The target is a YpoC-like domain-containing protein from Staphylococcus.

Target sequence: MIDYKSQFLDLEHQLDALATKRLVGKPPSFELLDDYYHLLISYFKDINHISSIEALDDVHLIIKPFNLEERLTYILQRKHHYMGYQQMKTLKSELIKMHAAYRVRYEDDGAS

Starting antibody Fv (heavy chain H: and light chain L:, each numbered sequentially): VH: QVQLQESGPGLVKPSETLSLTCTVSGFSVSHRNFHWVRQAPGKGLEWLGVIYYDGSTDYNTPFTSRLTISVDTSKNQFSLKLSSVTAADTAVYYCARMRFSYFSHWGQGTLVTVSS VL: EIVLTQSPDFQSVTPKEKVTITCRASQSIDDWLHWYQQKPDQSPKLLIKHASTLESGIPSRFSGSGSGTDFTLTINSLEAEDAATYYCQQAEGGRATFGQGTKLEIK

Every structure and every effect on binding described here comes from computation, not from experiment.

## Candidate 1: CDR-H2 and CDR-H3

H:Y53I+H:R99F+H:F100V alters the starting design, which is the first incumbent. H:Y53 lies against target E70, R71 and Y74 and hydrogen-bonds to Q87. H:R99 forms salt bridges with target D57 and E69, while H:F100 covers I53, L56 and L72 and bonds through its backbone to T73.

The modelled interface deteriorates sharply, leaving no reliable binding mode. Lost charge pairing and reduced packing may both contribute.

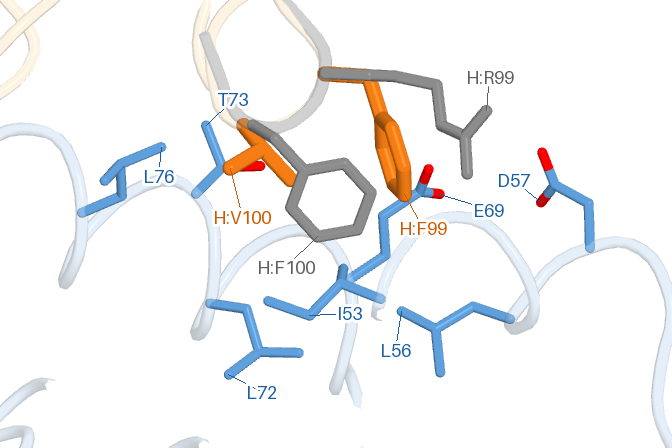
H:F100V and H:R99F are overlaid on the incumbent's pose near target L56, D57, E69 and L72, with old side chains gray, new ones orange and target residues blue. In every panel, a dashed line is a polar contact in that particular model; only those that persist from model to model count as bonds in the text.

## Candidate 2: Arginine at heavy 52

H:Y52R replaces a CDR-H2 tyrosine that rests on target Y74, Q77 and R78 and hydrogen-bonds to Q77. Predicted affinity is far lower, and the antibody cannot be placed with confidence. Arginine probably suits this helical surface poorly because it removes a broad ring and brings positive charge close to target R78.

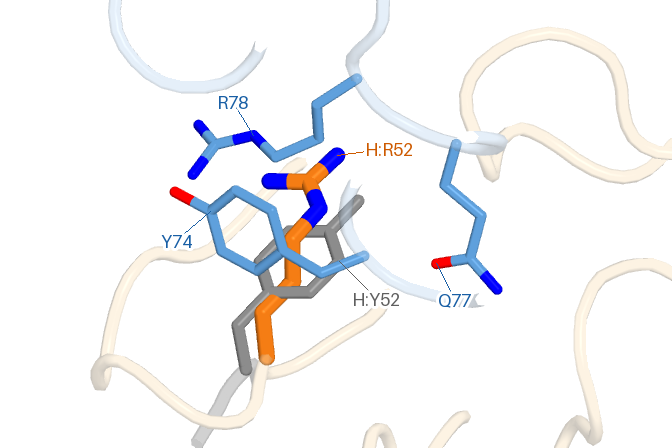
H:Y52R is superimposed on the incumbent's pose beside target Y74, Q77 and R78.

## Candidate 3: Heavy 35 and 101

H:H35R+H:S101F enlarges residues in CDR-H1 and CDR-H3 that only graze target Q77 and L76, respectively. The pair is predicted to be severely damaging. No dependable complex emerges, so crowding by either larger side chain is only a possible explanation.

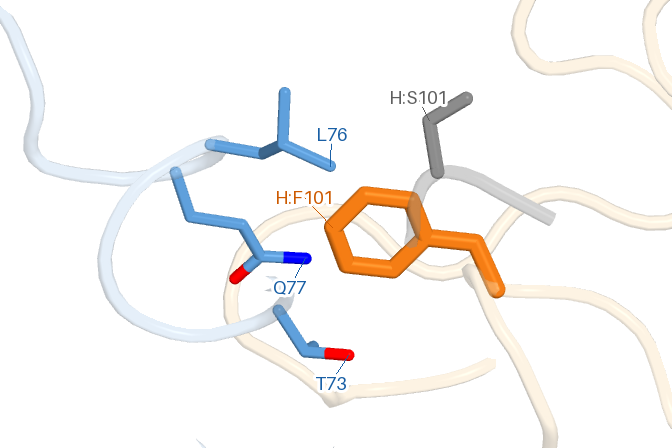
H:S101F is shown with target T73, L76 and Q77.

## Candidate 4: Polar residues near target Q77

H:Y52H+H:M98Q changes the tyrosine spanning target Y74, Q77 and R78, along with a CDR-H3 methionine that also leans on Q77. The combination is computed to be highly unfavorable and yields no trustworthy pose. Both replacements are more polar and may supply too little packing surface.

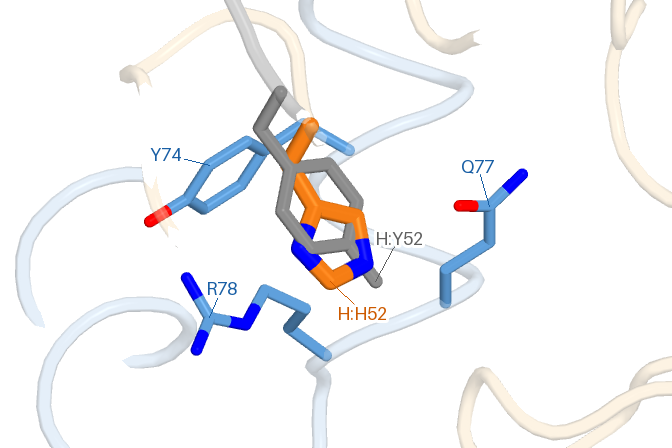
H:Y52H is laid onto the incumbent's pose next to target Y74, Q77 and R78.

## Candidate 5: Three aromatic positions

H:Y53N+H:F100I+L:W32Y exchanges rings on both chains. H:Y53 meets target E70, R71, Y74 and Q87, H:F100 sits on the hydrophobic patch around L72, and L:W32 in CDR-L1 touches L76. The mutations are expected to reduce affinity greatly. Without a credible pose, the loss cannot be traced to any one of them.

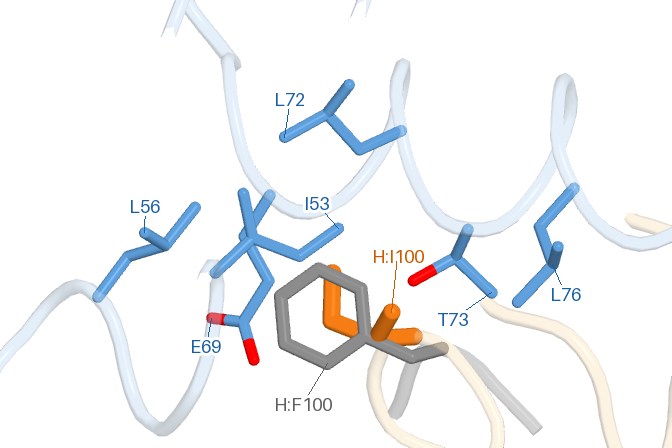
H:F100I appears among target I53, L56, E69 and L72.

## Candidate 6: Charge in CDR-H2

H:Y52R+H:D54G again replaces the ring over target Y74, Q77 and R78, and also removes an aspartate that touches and hydrogen-bonds to Y74. Predicted affinity is much lower, with no convincing placement. Since H:Y52R does this alone, the arginine is probably explanation enough, and glycine offers no rescue.

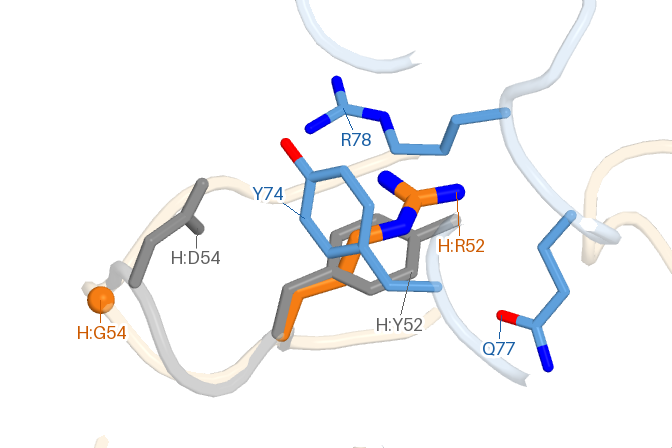
H:Y52R and H:D54G are overlaid on the incumbent's pose by target Y74, Q77 and R78.

## Candidate 7: Both CDR3 loops

H:F100V+L:G93L+L:G94N shrinks the residue on target I53, L56 and L72 and adds side chains to CDR-L3. There, L:G93 brushes target Q77 and L:G94 shares a backbone-to-backbone hydrogen bond with it.

The set is predicted to be very damaging, and the binding mode is uncertain. The loop may depend on glycine's backbone freedom, or valine may be too short for the hydrophobic patch.

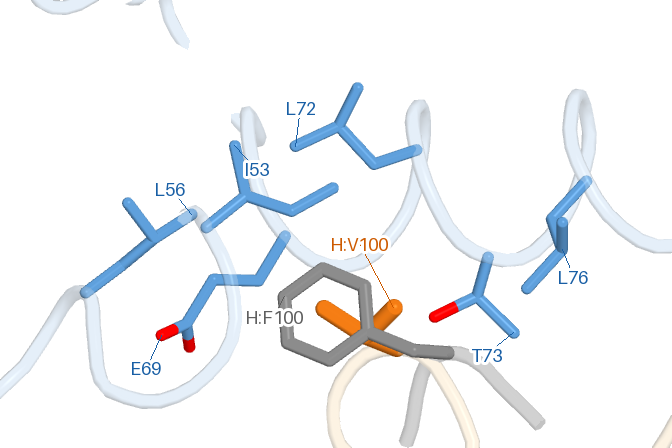
H:F100V is drawn with target I53, L56, L72 and T73.

## Candidate 8: Tryptophan at heavy 52

H:Y52W enlarges the ring that lies on target Y74, Q77 and R78 and hydrogen-bonds to Q77. The modelled interface improves, and this candidate becomes the incumbent.

H:W52 gives up the hydrogen bond but keeps the packing and extends it to target T73. Nearby, H:N33 settles against target E70 and H:D58 gains a salt bridge to R78. Broad aromatic coverage of this helix seems to matter more than the tyrosine's hydrogen bond.

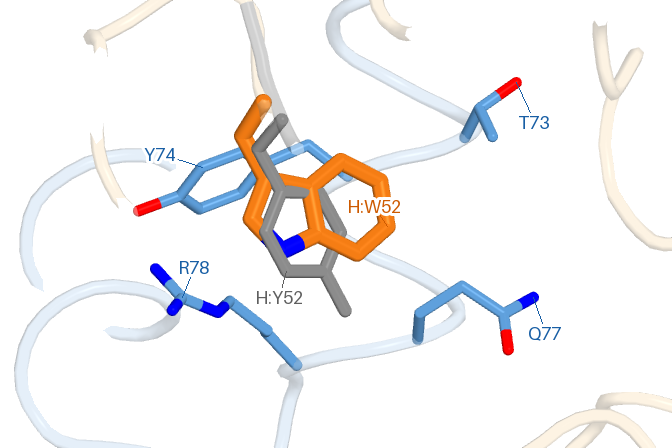
H:Y52W is shown against target T73, Y74, Q77 and R78.

## Candidate 9: CDR-H1 and the CDR3 loops

H:N33Y+H:F100I+L:G94L acts on three loops. In the new incumbent, H:N33 touches target E70 and hydrogen-bonds to its side chain and backbone. H:F100 contacts target L56 and L72, with backbone bonds to T73 and Q77, and L:G94 skims Q77.

Predicted affinity falls steeply, and no pose is well supported. Tyrosine may be unable to reproduce asparagine's close polar fit, though its effect is not isolated.

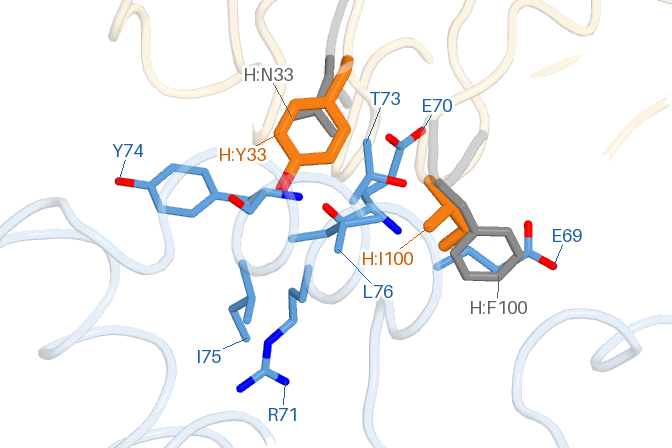
H:F100I and H:N33Y are superimposed on the incumbent's pose near target E69, E70, T73 and Y74.

## Candidate 10: Both CDR1 loops

H:H31G+L:W32Y removes a histidine whose backbone bonds to target N67 and trims the ring on target L76. The pair is predicted to be tolerated, with essentially no change, and is not carried forward. Both contacts persist, presumably because glycine offers the same backbone group and tyrosine still covers the leucine.

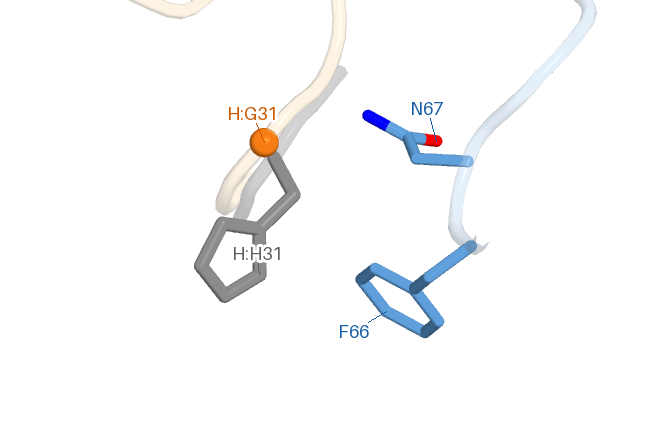
H:H31G is pictured beside target F66 and N67.

## Candidate 11: A glycine and two isoleucines

In H:H31G+H:F100I+L:A96I, the outgoing histidine bonds through its backbone to target N67. The phenylalanine contacts target L56 and L72, with backbone bonds to T73 and Q77, while the CDR-L3 alanine has no consistent partner. Predicted affinity is higher, and all three mutations join the incumbent.

H:G31 keeps its bond, H:I100 rests on target E69 and L72 while retaining the T73 bond, and L:I96 reaches Q77. L:W32 gains contact with target I53 and L:E92 a salt bridge to K79, although H:R99 loses its packing against E69.

The added light-chain contacts may explain the gain, but no mutation is tested alone. Isoleucine evidently can serve at heavy 100, which suggests that candidates 5 and 9 suffer from their other mutations or their combinations.

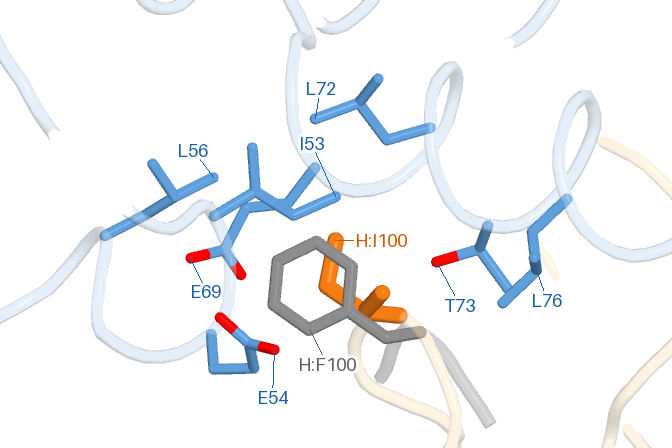
H:F100I is seen with target I53, L56, E69, L72 and T73.

## Candidate 12: Heavy 31 and 58

H:G31P+H:D58L replaces the glycine bonded to target N67 and the CDR-H2 aspartate paired with R78. The change is computed to be unfavorable, so the incumbent stays.

Proline keeps the backbone bond and adds packing on target F66 and N67, but leucine hardly reaches Q77 or R78. H:D54 also loses its hold on target Y74. The missing salt bridge is a likely cost, since leucine cannot balance arginine's charge.

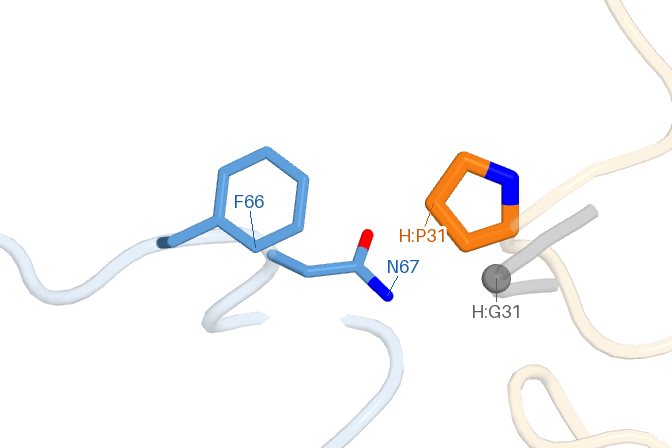
H:G31P is shown next to target F66 and N67.

## Candidate 13: Heavy 54 and light 32

H:D54G+L:W32E removes the aspartate bonded to target Y74 and swaps the ring on I53 and L76 for an acid. The modelled interface deteriorates.

Neither new residue holds a stable contact. H:W52 and H:S56 both lose target R78, and a new bond from L:T53 to target E54 does not compensate. Glutamate is probably a poor partner for the hydrophobic residues, while glycine may loosen CDR-H2.

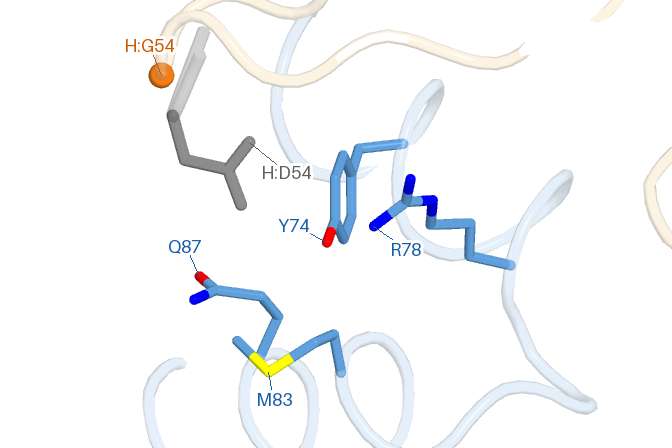
H:D54G appears with target Y74, R78, M83 and Q87.

## Candidate 14: Valine at light 29

L:I29V shortens a CDR-L1 residue that has no lasting contact with the target. Predicted affinity is about the same, and the incumbent is retained. Valine makes no steady contact either, so this conservative exchange probably leaves the binding surface intact.

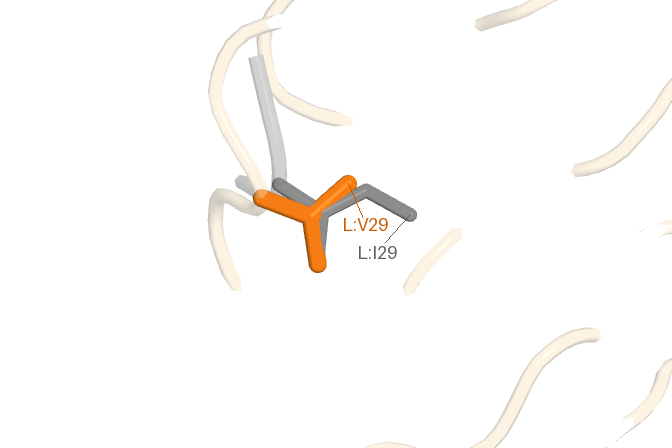
L:I29V is shown with no target residue near enough to draw.

## Candidate 15: Heavy 31 and 52

H:G31N+H:W52H changes the glycine bonded to target N67 and the tryptophan covering T73, Y74, Q77 and R78. The pair is expected to reduce affinity and is not kept.

H:N31 only grazes target N67 and E70, and H:H52 covers just Y74 and Q77. H:N33 also loses its packing on target E70 and its bond to that residue's backbone. The smaller ring is a plausible cause, consistent with candidate 4, though a disturbed CDR-H1 may contribute.

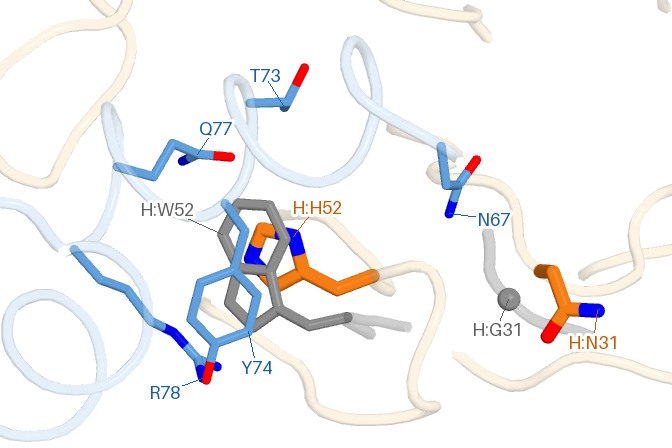
H:W52H and H:G31N are drawn with target N67, T73, Y74, Q77 and R78.

## Candidate 16: Heavy 53 and 99, light 91

H:Y53Q+H:R99F+L:A91G replaces the tyrosine on target E70, R71, Y74 and Q87, the arginine paired with D57 and E69, and a CDR-L3 alanine lightly touching L76 and Q77. Predicted affinity is lower than the incumbent's.

H:Q53 touches target Y74 and bonds to the E70 backbone, while H:N33 loses part of its grip on E70. H:F99 lies against target E69, and the L:G91 backbone bonds to Q77. New contacts apparently cannot offset the lost salt bridges and tyrosine packing, whose separate costs are unknown.

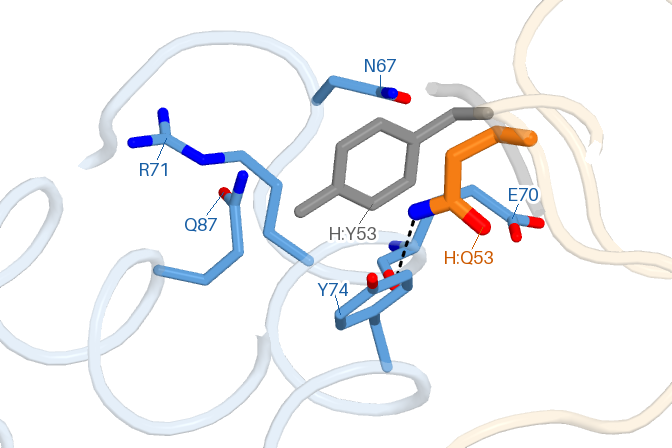
H:Y53Q is shown among target E70, R71, Y74 and Q87.

## Candidate 17: Light 32 and 92

L:W32Y+L:E92W changes the ring on target I53 and L76 and the CDR-L3 glutamate that forms a salt bridge with K79. The pair is predicted to be advantageous and enters the incumbent.

L:Y32 stays on target L76 and hydrogen-bonds to Y37. L:W92 spreads across target Y37, H38, L76 and K79, with a backbone bond to K79, and L:D30 gains a bond to H38. Meanwhile H:D54 loses target Y74, and H:Y53 no longer lies against Q87.

Engaging the helical Y37 and H38 surface probably outweighs these losses and that of the salt bridge. L:W32Y is part of a neutral pair in candidate 10, which points toward the tryptophan or toward cooperation between the two rings.

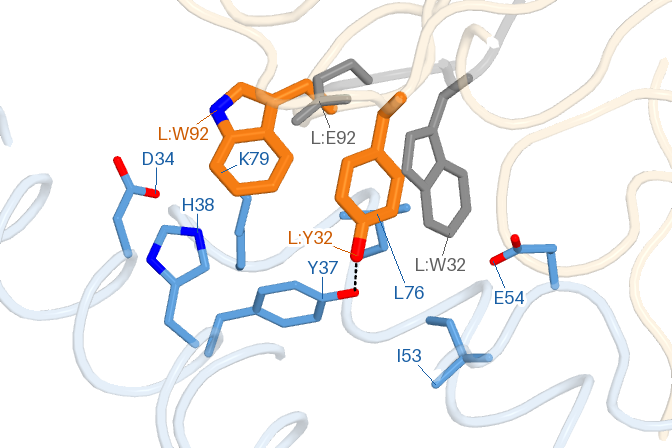
L:E92W and L:W32Y are pictured with target Y37, H38, I53, L76 and K79.

## The resulting design

Candidate 17 is the best design overall, with far higher predicted affinity than the start. It carries H:H31G+H:Y52W+H:F100I+L:W32Y+L:E92W+L:A96I, accumulated from candidates 8, 11 and 17, and its interface is modelled with confidence.

Final sequence: VH: QVQLQESGPGLVKPSETLSLTCTVSGFSVSGRNFHWVRQAPGKGLEWLGVIWYDGSTDYNTPFTSRLTISVDTSKNQFSLKLSSVTAADTAVYYCARMRISYFSHWGQGTLVTVSS VL: EIVLTQSPDFQSVTPKEKVTITCRASQSIDDYLHWYQQKPDQSPKLLIKHASTLESGIPSRFSGSGSGTDFTLTINSLEAEDAATYYCQQAWGGRITFGQGTKLEIK

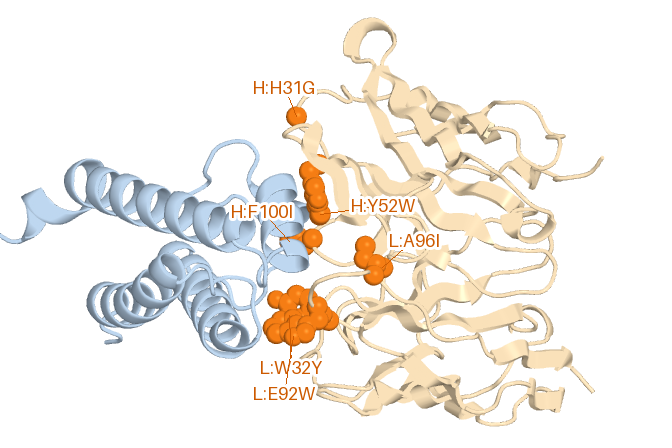
The whole final complex shows the target in pale blue and the binder in pale orange, with side chains that differ from the start as orange spheres.

## What the predictions favor

The predictions favor broad aromatic coverage of the target helix running through E69 to R78. The clearest evidence is at heavy 52, where single mutations show tryptophan outperforming tyrosine and arginine faring far worse. H:Y53 extends that coverage over target E70, R71 and Y74. Heavy 100 suits a substantial hydrophobic residue, isoleucine or phenylalanine, against target I53, L56 and L72.

Around this packing, the favored designs match the target's charges: H:R97 with E69 and E70, H:R99 with D57 and E69, and H:D58 with R78. The compact, polar H:N33 bonds to target E70, and glycine suffices at heavy 31 for the backbone bond to N67. On the light chain, the models favor aromatic L:Y32 and L:W92 together around target Y37, H38 and L76, with aliphatic L:I96 against Q77.

The predictions argue against arginine at heavy 52 most directly. On evidence from combined mutations only, they also discourage histidine there, nonaromatic residues at heavy 53, hydrophobic replacements for H:D58 or H:R99, an acid at light 32, and extra bulk at H:N33, H:H35, H:S101, L:G93 or L:G94.